Engineer: The target is an antitoxin VbhA domain-containing protein from Sphingomonadaceae.

Target sequence: MTLLQEIERHLKRSGTAPSVFGRHAMNDPSFVRDLRNGREPGELTIARVREHIRAATPRATDAR

Starting nanobody, numbered sequentially along the chain: EVQLLESGGGEVQPGGSLRLSCAASGFTISSAWMSWYRQAPGKQREWVSTIDTGGIRLYAESVKGRFTISRDNAKNTLYLQMSSLRAEDTAVYYCAKPASDGLPTLDDISELYWGQGTLVTVKP

Here is the predicted structure of the unmutated complex.
Amino acid sequence: MTLLQEIERHLKRSGTAPSVFGRHAMNDPSFVRDLRNGREPGELTIARVREHIRAATPRATDAR
Amino acid sequence: EVQLLESGGGEVQPGGSLRLSCAASGFTISSAWMSWYRQAPGKQREWVSTIDTGGIRLYAESVKGRFTISRDNAKNTLYLQMSSLRAEDTAVYYCAKPASDGLPTLDDISELYWGQGTLVTVKP
């Protein structure tokens, strides 16, 4: 699953606006928009965003 | 003025271990996301590991379970403990600090302060 697919699933489940997610995860409200437009994230960015999603997800299973 | 000075590189046999150090000055190391990058001959510089201000440690998949990033705040020094070294780990290793915390331009390495690098050679 691509990073963008993981983010989209998280946004849908959490109800979070894309710009709010981008601001909280990367201090960049355009982050999700840039990914949707084909920006390729580096490995550090991927690792950071995955950790942010994990930390923002309750320990109970998040159905994907 | 930010300065980063890497040391600890050298030649090592496959399966061996090295500990890299990065002495920092001009800022408090615990207040910044600190990273290690490496560059093998003929390849692009690649991310290795990061420790954030809260102590969360992130690793590239190629080094997970073999490398450990840490810092000593009293010495203002960043470390990379490398073990189970392989020929593919041969590279110049760089300590890096972003110009500002958590920037989305981490993919643009021109936004980083760098040290001079320290060479790690894993012999065949």

Analyst: Every structure and every effect on binding described here is computed, not measured.

Engineer: How does the binder fare with Thr50Leu + Ile56Lys + Thr105Gln? Thr50 grazes target Leu44, Ile56 rests against target Glu51, and Thr105 has no lasting contact.

Analyst: It ranks worse than the start, which stays in place. No reliable binding pose emerges, so the cause is uncertain, but leucine may crowd target Leu44, or lysine may replace the isoleucine's packing poorly.

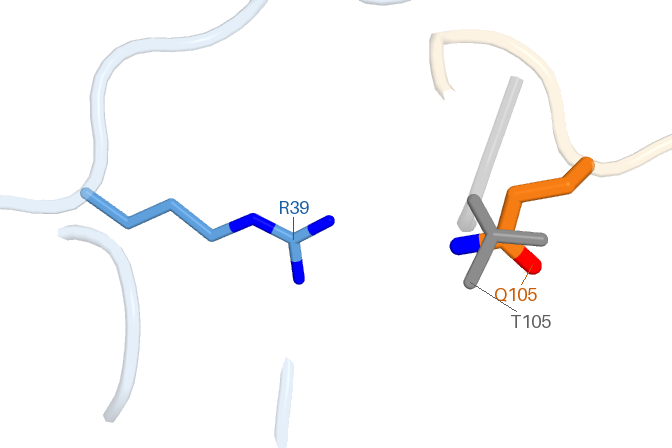
Thr105Gln with target Arg39, showing the old side chain in gray, the new one in orange and the target in blue. Dashes in these pictures mark polar contacts in a single prediction; the discussion ignores those that don't recur across predictions.

Engineer: What about Trp33Glu + Thr50Arg? Trp33 lies against target Arg48, with Thr50 at the edge of target Leu44.

Analyst: This ranks worse, and its placement is uncertain. Glutamate could in principle pair with arginine, but it gives up tryptophan's broad face, while Arg50 brings a charge toward a hydrophobic residue.

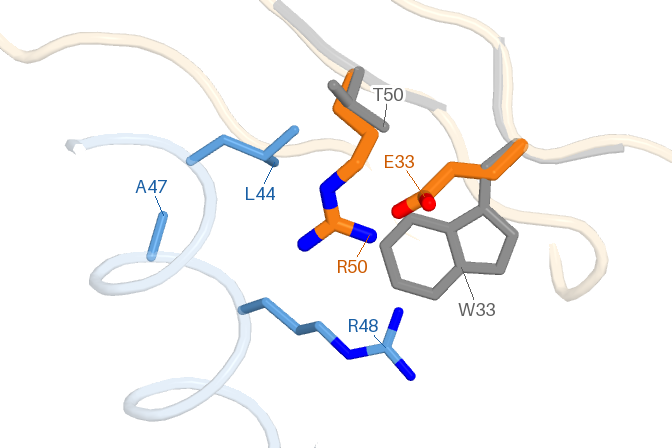
Trp33Glu + Thr50Arg overlaid on the earlier pose, with target Leu44, Ala47 and Arg48.

Engineer: Gly54Asp + Arg57Leu + Thr105Gly changes residues with no consistent hold on the target. What happens?

Analyst: The design ranks about the same, so the start is kept. The replacements also stay clear of the target, which probably explains the tolerance.

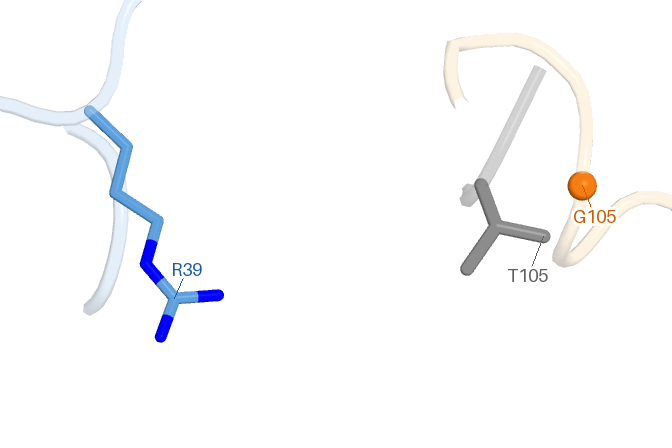
Thr105Gly, shown with target Arg39.

Engineer: And Ser35Thr + Gly102Ser + Pro104Asp, also at positions without a regular partner?

Analyst: The ranking is essentially unchanged, and the edits are dropped. Asp104 meets target Asp28, and binder Asp107 gains a hydrogen bond to the backbone of target Thr45. Repulsion between Asp104 and Asp28 may cancel any benefit.

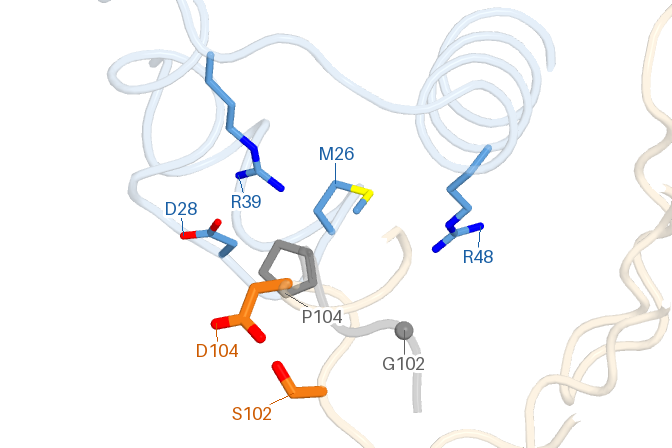
Gly102Ser + Pro104Asp with target Met26, Asp28, Arg39 and Arg48.

Engineer: Consider Ser35Gln + Leu58Ile + Asp107Asn. Ser35 has no stable contact, Leu58 lies across target Ala47 and Arg48, and Asp107 hydrogen-bonds to target Thr45 and the Gly42 backbone.

Analyst: That ranks worse, with no dependable pose. Neutral asparagine may accept those hydrogen bonds less well than aspartate, and isoleucine's earlier branch may fit the target helix poorly.

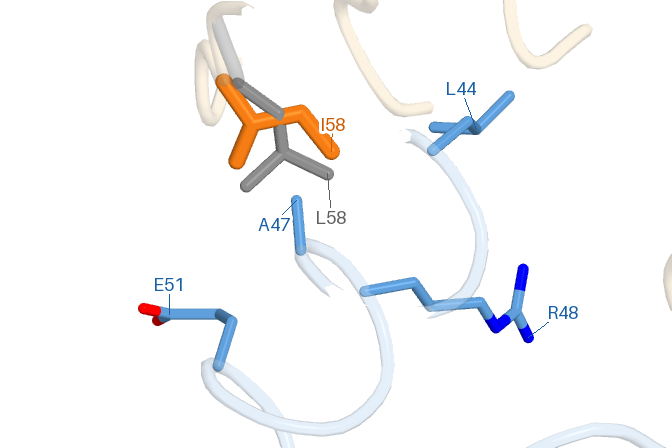
Leu58Ile overlaid on the earlier pose, with target Leu44, Ala47, Arg48 and Glu51.

Engineer: What does Thr50Val + Gly102Glu do? Only Thr50 reaches the target, lightly, at Leu44.

Analyst: It ranks worse, and the binding geometry is unresolved. Valine is about threonine's size, so bulk is an unlikely cause. The lost hydroxyl or the new charge at 102 could matter.

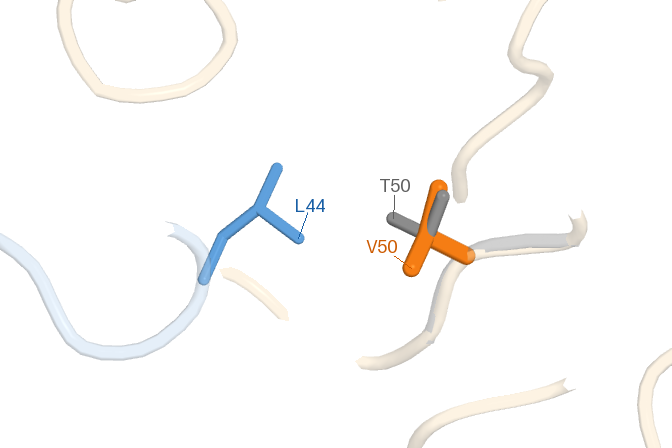
Thr50Val overlaid on the earlier pose, with target Leu44.

Engineer: How about Thr50Ile + Leu103Val + Leu106Ile? Leu106 presses against target Leu44, which Thr50 skims, and Leu103 brushes target Met26.

Analyst: The design ranks worse and cannot be placed reliably. All the replacements are hydrophobic, which suggests that greasiness alone is insufficient and shape matters.

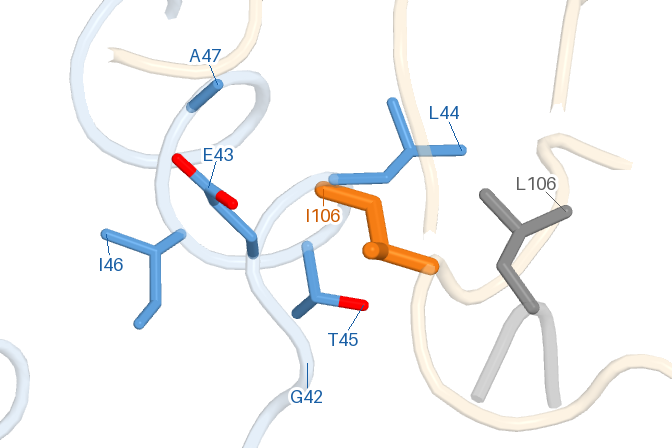
Leu106Ile overlaid on the earlier pose, with target Gly42 through Ala47.

Engineer: What comes of Gly102Asn + Pro104Phe? Neither original residue, both in the CDR3 loop, holds a contact with the target.

Analyst: It ranks better and becomes the best design so far. Phe104 rests on target Asp28 and makes backbone hydrogen bonds with target Met26 and Arg39. Binder Asp107 adds a bond to the target Thr45 backbone, while Asn102 stays free. Removing proline restores a backbone NH and may let the loop settle closer, though neither edit is isolated.

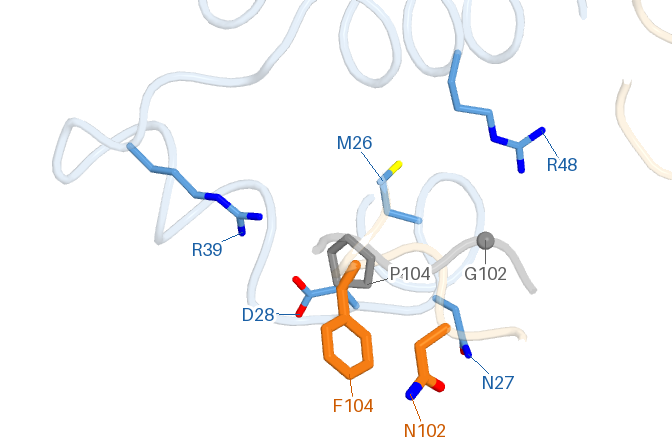
Gly102Asn + Pro104Phe with target Met26, Asn27, Asp28 and Arg39.

Engineer: On that design, what about Ser35Tyr + Asp52Glu + Leu58Tyr? Ser35 now grazes target Leu44, Asp52 skims target Arg48, and Leu58 spans target Ala47, Arg48 and Glu51.

Analyst: This ranks worse, without a trustworthy pose. Every replacement is larger, so crowding against the helix is plausible.

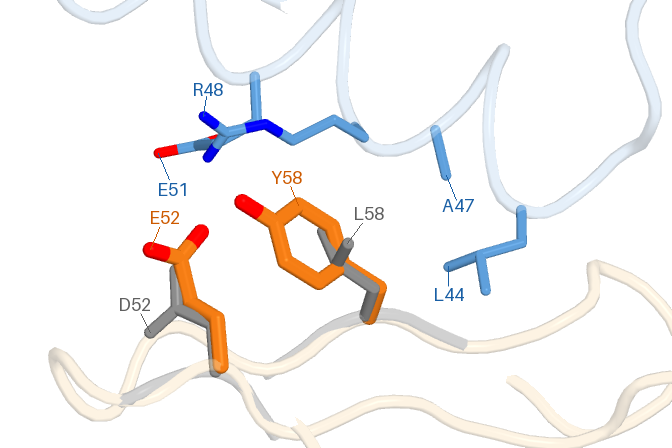
Asp52Glu + Leu58Tyr overlaid on the earlier pose, with target Leu44, Ala47, Arg48 and Glu51.

Engineer: And Asp101Pro + Asn102Asp + Phe104Pro? Of these, only Phe104 engages the target, at Met26, Asp28 and Arg39.

Analyst: It ranks about level and is not adopted. Pro104 keeps contact with target Asp28 but lacks the backbone bonds, and Asp102 just reaches target Asn27. Either those bonds are dispensable or the neighboring edits compensate.

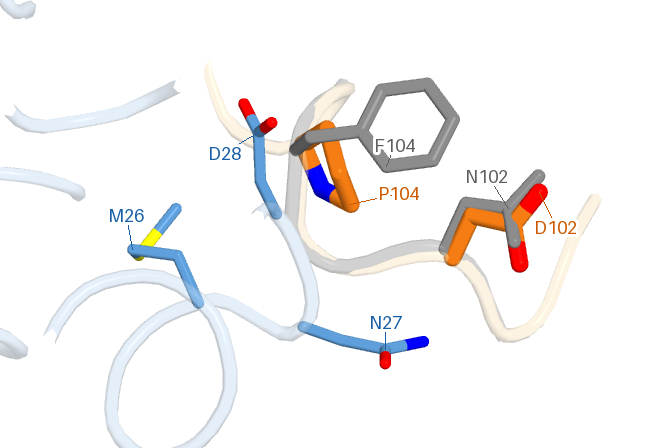
Asn102Asp + Phe104Pro with target Met26, Asn27 and Asp28.

Engineer: Take Leu103Pro + Leu106Ile. Both leucines contact target Met26, and Leu106 also meets target Leu44 and Arg48.

Analyst: The pair ranks worse. Pro103 only skims target Met26, Asn27 and Arg48, and Ile106 loses Met26. Binder Asp107 also loses its hold on target Gly42 and the Thr45 backbone, suggesting that the disturbance spreads along the loop.

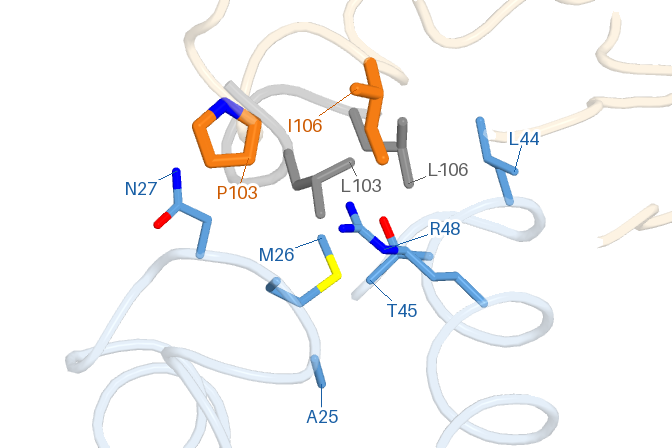
Leu103Pro + Leu106Ile with target Met26, Asn27, Leu44 and Arg48.

Engineer: What of Ser35Leu + Asp52Tyr + Leu58Arg? Ser35 and Asp52 lightly touch target Leu44 and Arg48 respectively, and Leu58 covers target Ala47, Arg48 and Glu51.

Analyst: It ranks far worse, and no convincing complex emerges. Arg58 may be repelled by target Arg48, and the added bulk at 35 and 52 may not fit.

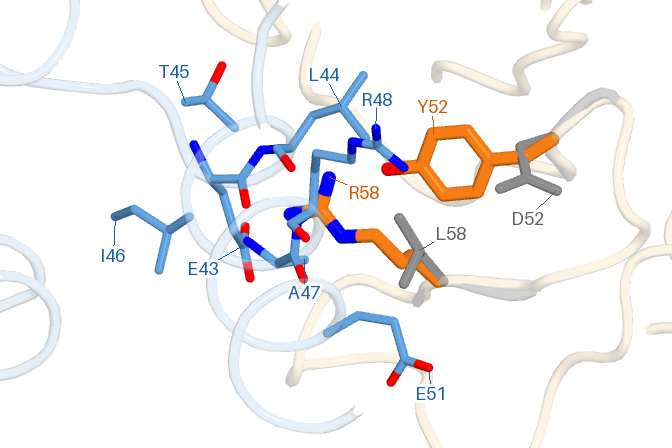
Asp52Tyr + Leu58Arg overlaid on the earlier pose, with target Leu44, Ala47, Arg48 and Glu51.

Engineer: How does Asp52Gln + Asp101Leu compare? Asp52 grazes target Arg48, and Asp101 has no regular partner.

Analyst: This ranks better and is now the best design so far. Gln52 still only grazes Arg48, Leu101 finds no lasting contact, and binder Thr50 loosens against target Leu44. The contacts do not explain the gain.

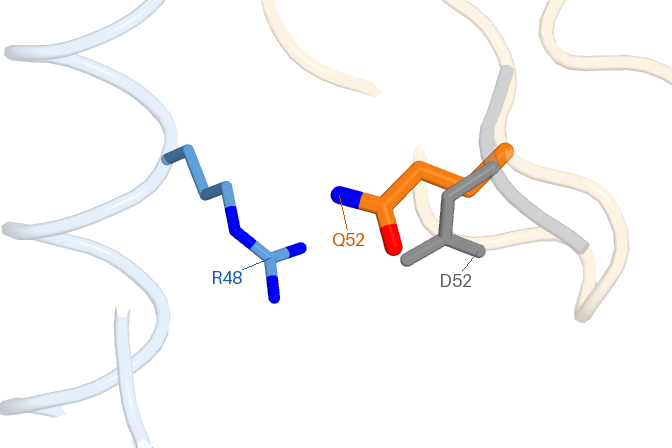
Asp52Gln, shown with target Arg48.

Engineer: From there, what about Thr50Ile + Leu103Thr + Phe104Ile? Thr50 brushes target Leu44, Leu103 lies against target Met26 and Arg48, and Phe104 against target Asp28.

Analyst: The design ranks far worse, with its placement in doubt. Threonine is probably too short and polar to replace Leu103, and Thr50Ile has already appeared in a worse design.

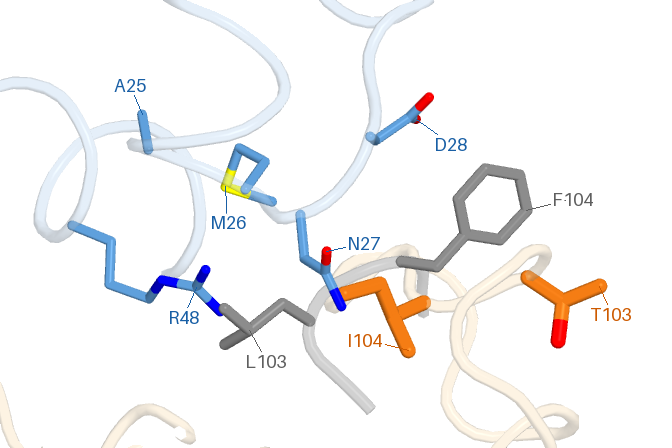
Leu103Thr + Phe104Ile with target Met26, Asp28 and Arg48.

Engineer: And Leu103Met + Phe104Lys + Asp107His? Leu103 and Phe104 have those same contacts, while Asp107 hydrogen-bonds to target Gly42 and Thr45.

Analyst: That also ranks far worse and has no reliable pose. Aspartate suits the start of a helix, where backbone NH groups are exposed, and a bulkier, mostly neutral histidine likely cannot fill that role. The other edits may contribute.

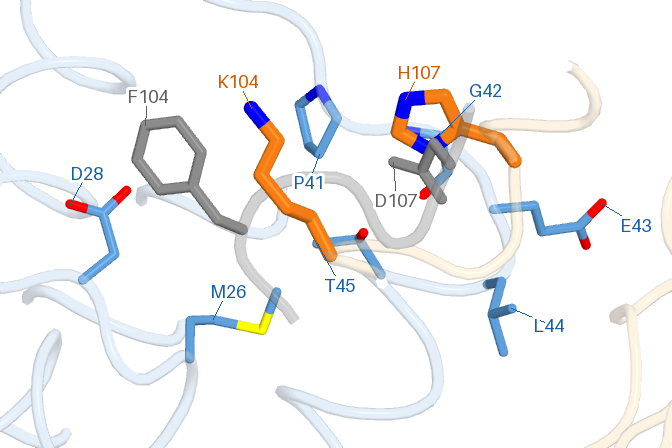
Phe104Lys + Asp107His overlaid on the earlier pose, with target Met26, Asp28, Gly42 and Thr45.

Engineer: What happens with Phe104Gly + Thr105Arg + Ile109Pro? Phe104 rests on target Asp28, and the others have no consistent contact.

Analyst: It ranks better, taking over as the best design so far. Gly104 makes backbone hydrogen bonds with target Met26 and Arg39. Binder Leu101 bonds through its backbone to target Asn27, Asn102 meets target Asp28, and Thr50 closes on target Leu44.

Against that, Arg105 sits near the like charge of target Arg39, binder Leu106 loses target Met26 and Arg48, and Asp107 loses its bond to the target Thr45 backbone. Glycine's flexibility may let the loop lie closer, though Pro109 could also shape it.

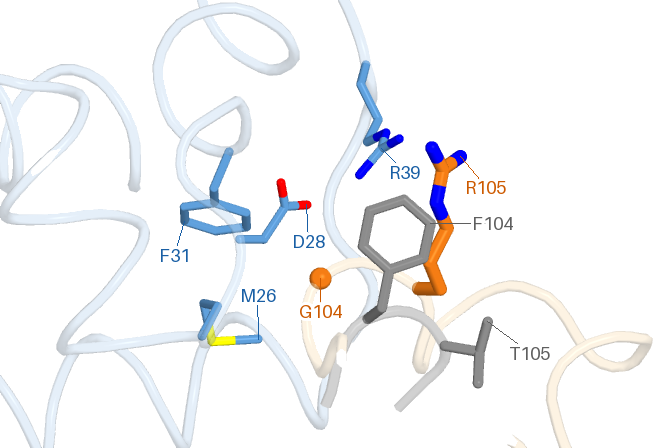
Phe104Gly + Thr105Arg with target Met26, Asp28, Phe31 and Arg39.

Engineer: What does Leu101Asp + Arg105Thr do? Leu101 has that backbone bond to target Asn27, and Arg105 is near target Arg39.

Analyst: It ranks about the same, so Leu101 and Arg105 stay. Asp101 keeps the backbone bond, and Thr105 has no steady partner. Relief of the repulsion may be offset as binder Gly104 loses its bond to target Met26 and Asp107 its packing against target Gly42.

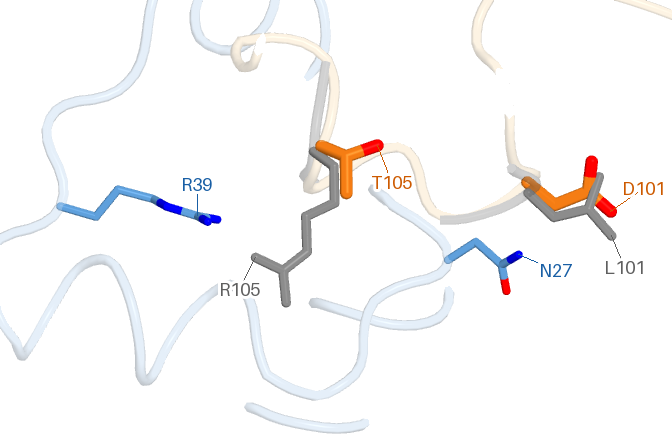
Leu101Asp + Arg105Thr with target Asn27 and Arg39.

Engineer: How about Ile56Asn + Leu103Asn? Ile56 contacts target Glu51, and Leu103 both nestles against target Met26 and shares a backbone hydrogen bond with it.

Analyst: This ranks far worse, leaving the pose unresolved. Both edits replace hydrophobic side chains with a small amide, probably sacrificing packing.

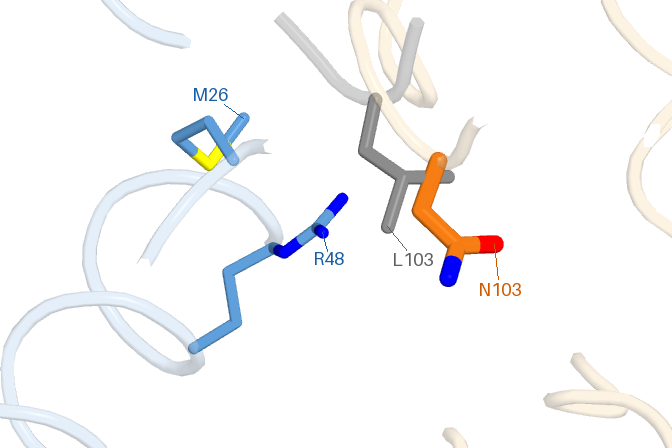
Leu103Asn with target Met26 and Arg48.

Engineer: And Thr50Tyr + Leu58Glu? Thr50 sits against target Leu44, and Leu58 against target Ala47, Arg48 and Glu51.

Analyst: The design ranks far worse, with no credible placement. Tyrosine may be too large beside Leu44, and glutamate puts a negative charge near Glu51.

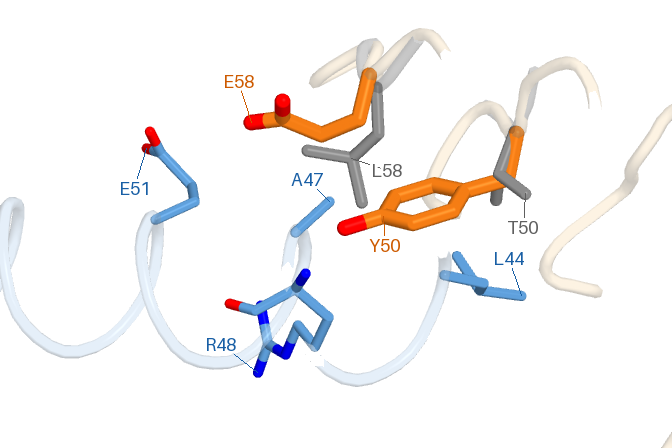
Thr50Tyr + Leu58Glu overlaid on the earlier pose, with target Leu44, Ala47, Arg48 and Glu51.

Engineer: Which design is best overall?

Analyst: The one carrying Asp52Gln + Asp101Leu + Gly102Asn + Pro104Gly + Thr105Arg + Ile109Pro. It ranks far better than the start, and its interface is predicted with confidence.

Final sequence: EVQLLESGGGEVQPGGSLRLSCAASGFTISSAWMSWYRQAPGKQREWVSTIQTGGIRLYAESVKGRFTISRDNAKNTLYLQMSSLRAEDTAVYYCAKPASLNLGRLDDPSELYWGQGTLVTVKP

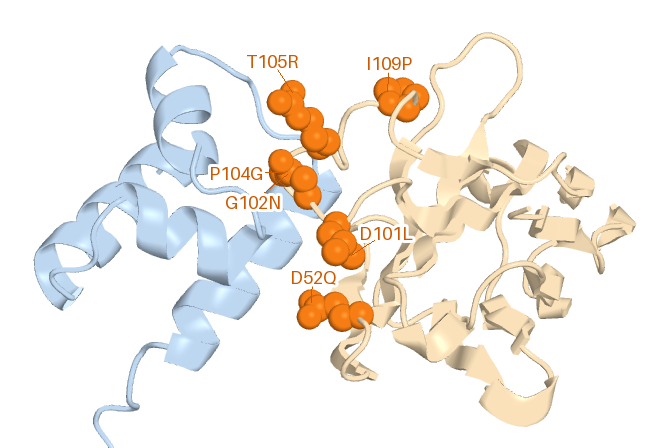
The whole final complex, with the target pale blue, the binder pale orange and side chains that differ from the start as orange spheres.

Engineer: What does this target want from a binder?

Analyst: The predictions favor closely fitted, largely hydrophobic packing along the target helix from Glu43 to Glu51, supplied by binder Trp33, Trp47, Ile56, Leu58 and Leu106, with a small Thr50 beside target Leu44. Hydrogen bonds surround that patch: binder Asp107 to target Gly42 and Thr45, Gln52 to target Arg48, and the Glu61 backbone to target Glu43.

Around target Met26, Asn27, Asp28 and Arg39, they favor leucine at binder position 103 and a CDR3 backbone available for hydrogen bonding, as with Gly104. Positions 101 and 105 tolerate quite different side chains.

They disfavor replacing binder Thr50, Leu58, Leu103 or Asp107, even conservatively, as well as polar residues at 33 or 56, isoleucine at 106 and large side chains at 35. Those edits always come in combinations, so each position's share of the blame remains an inference.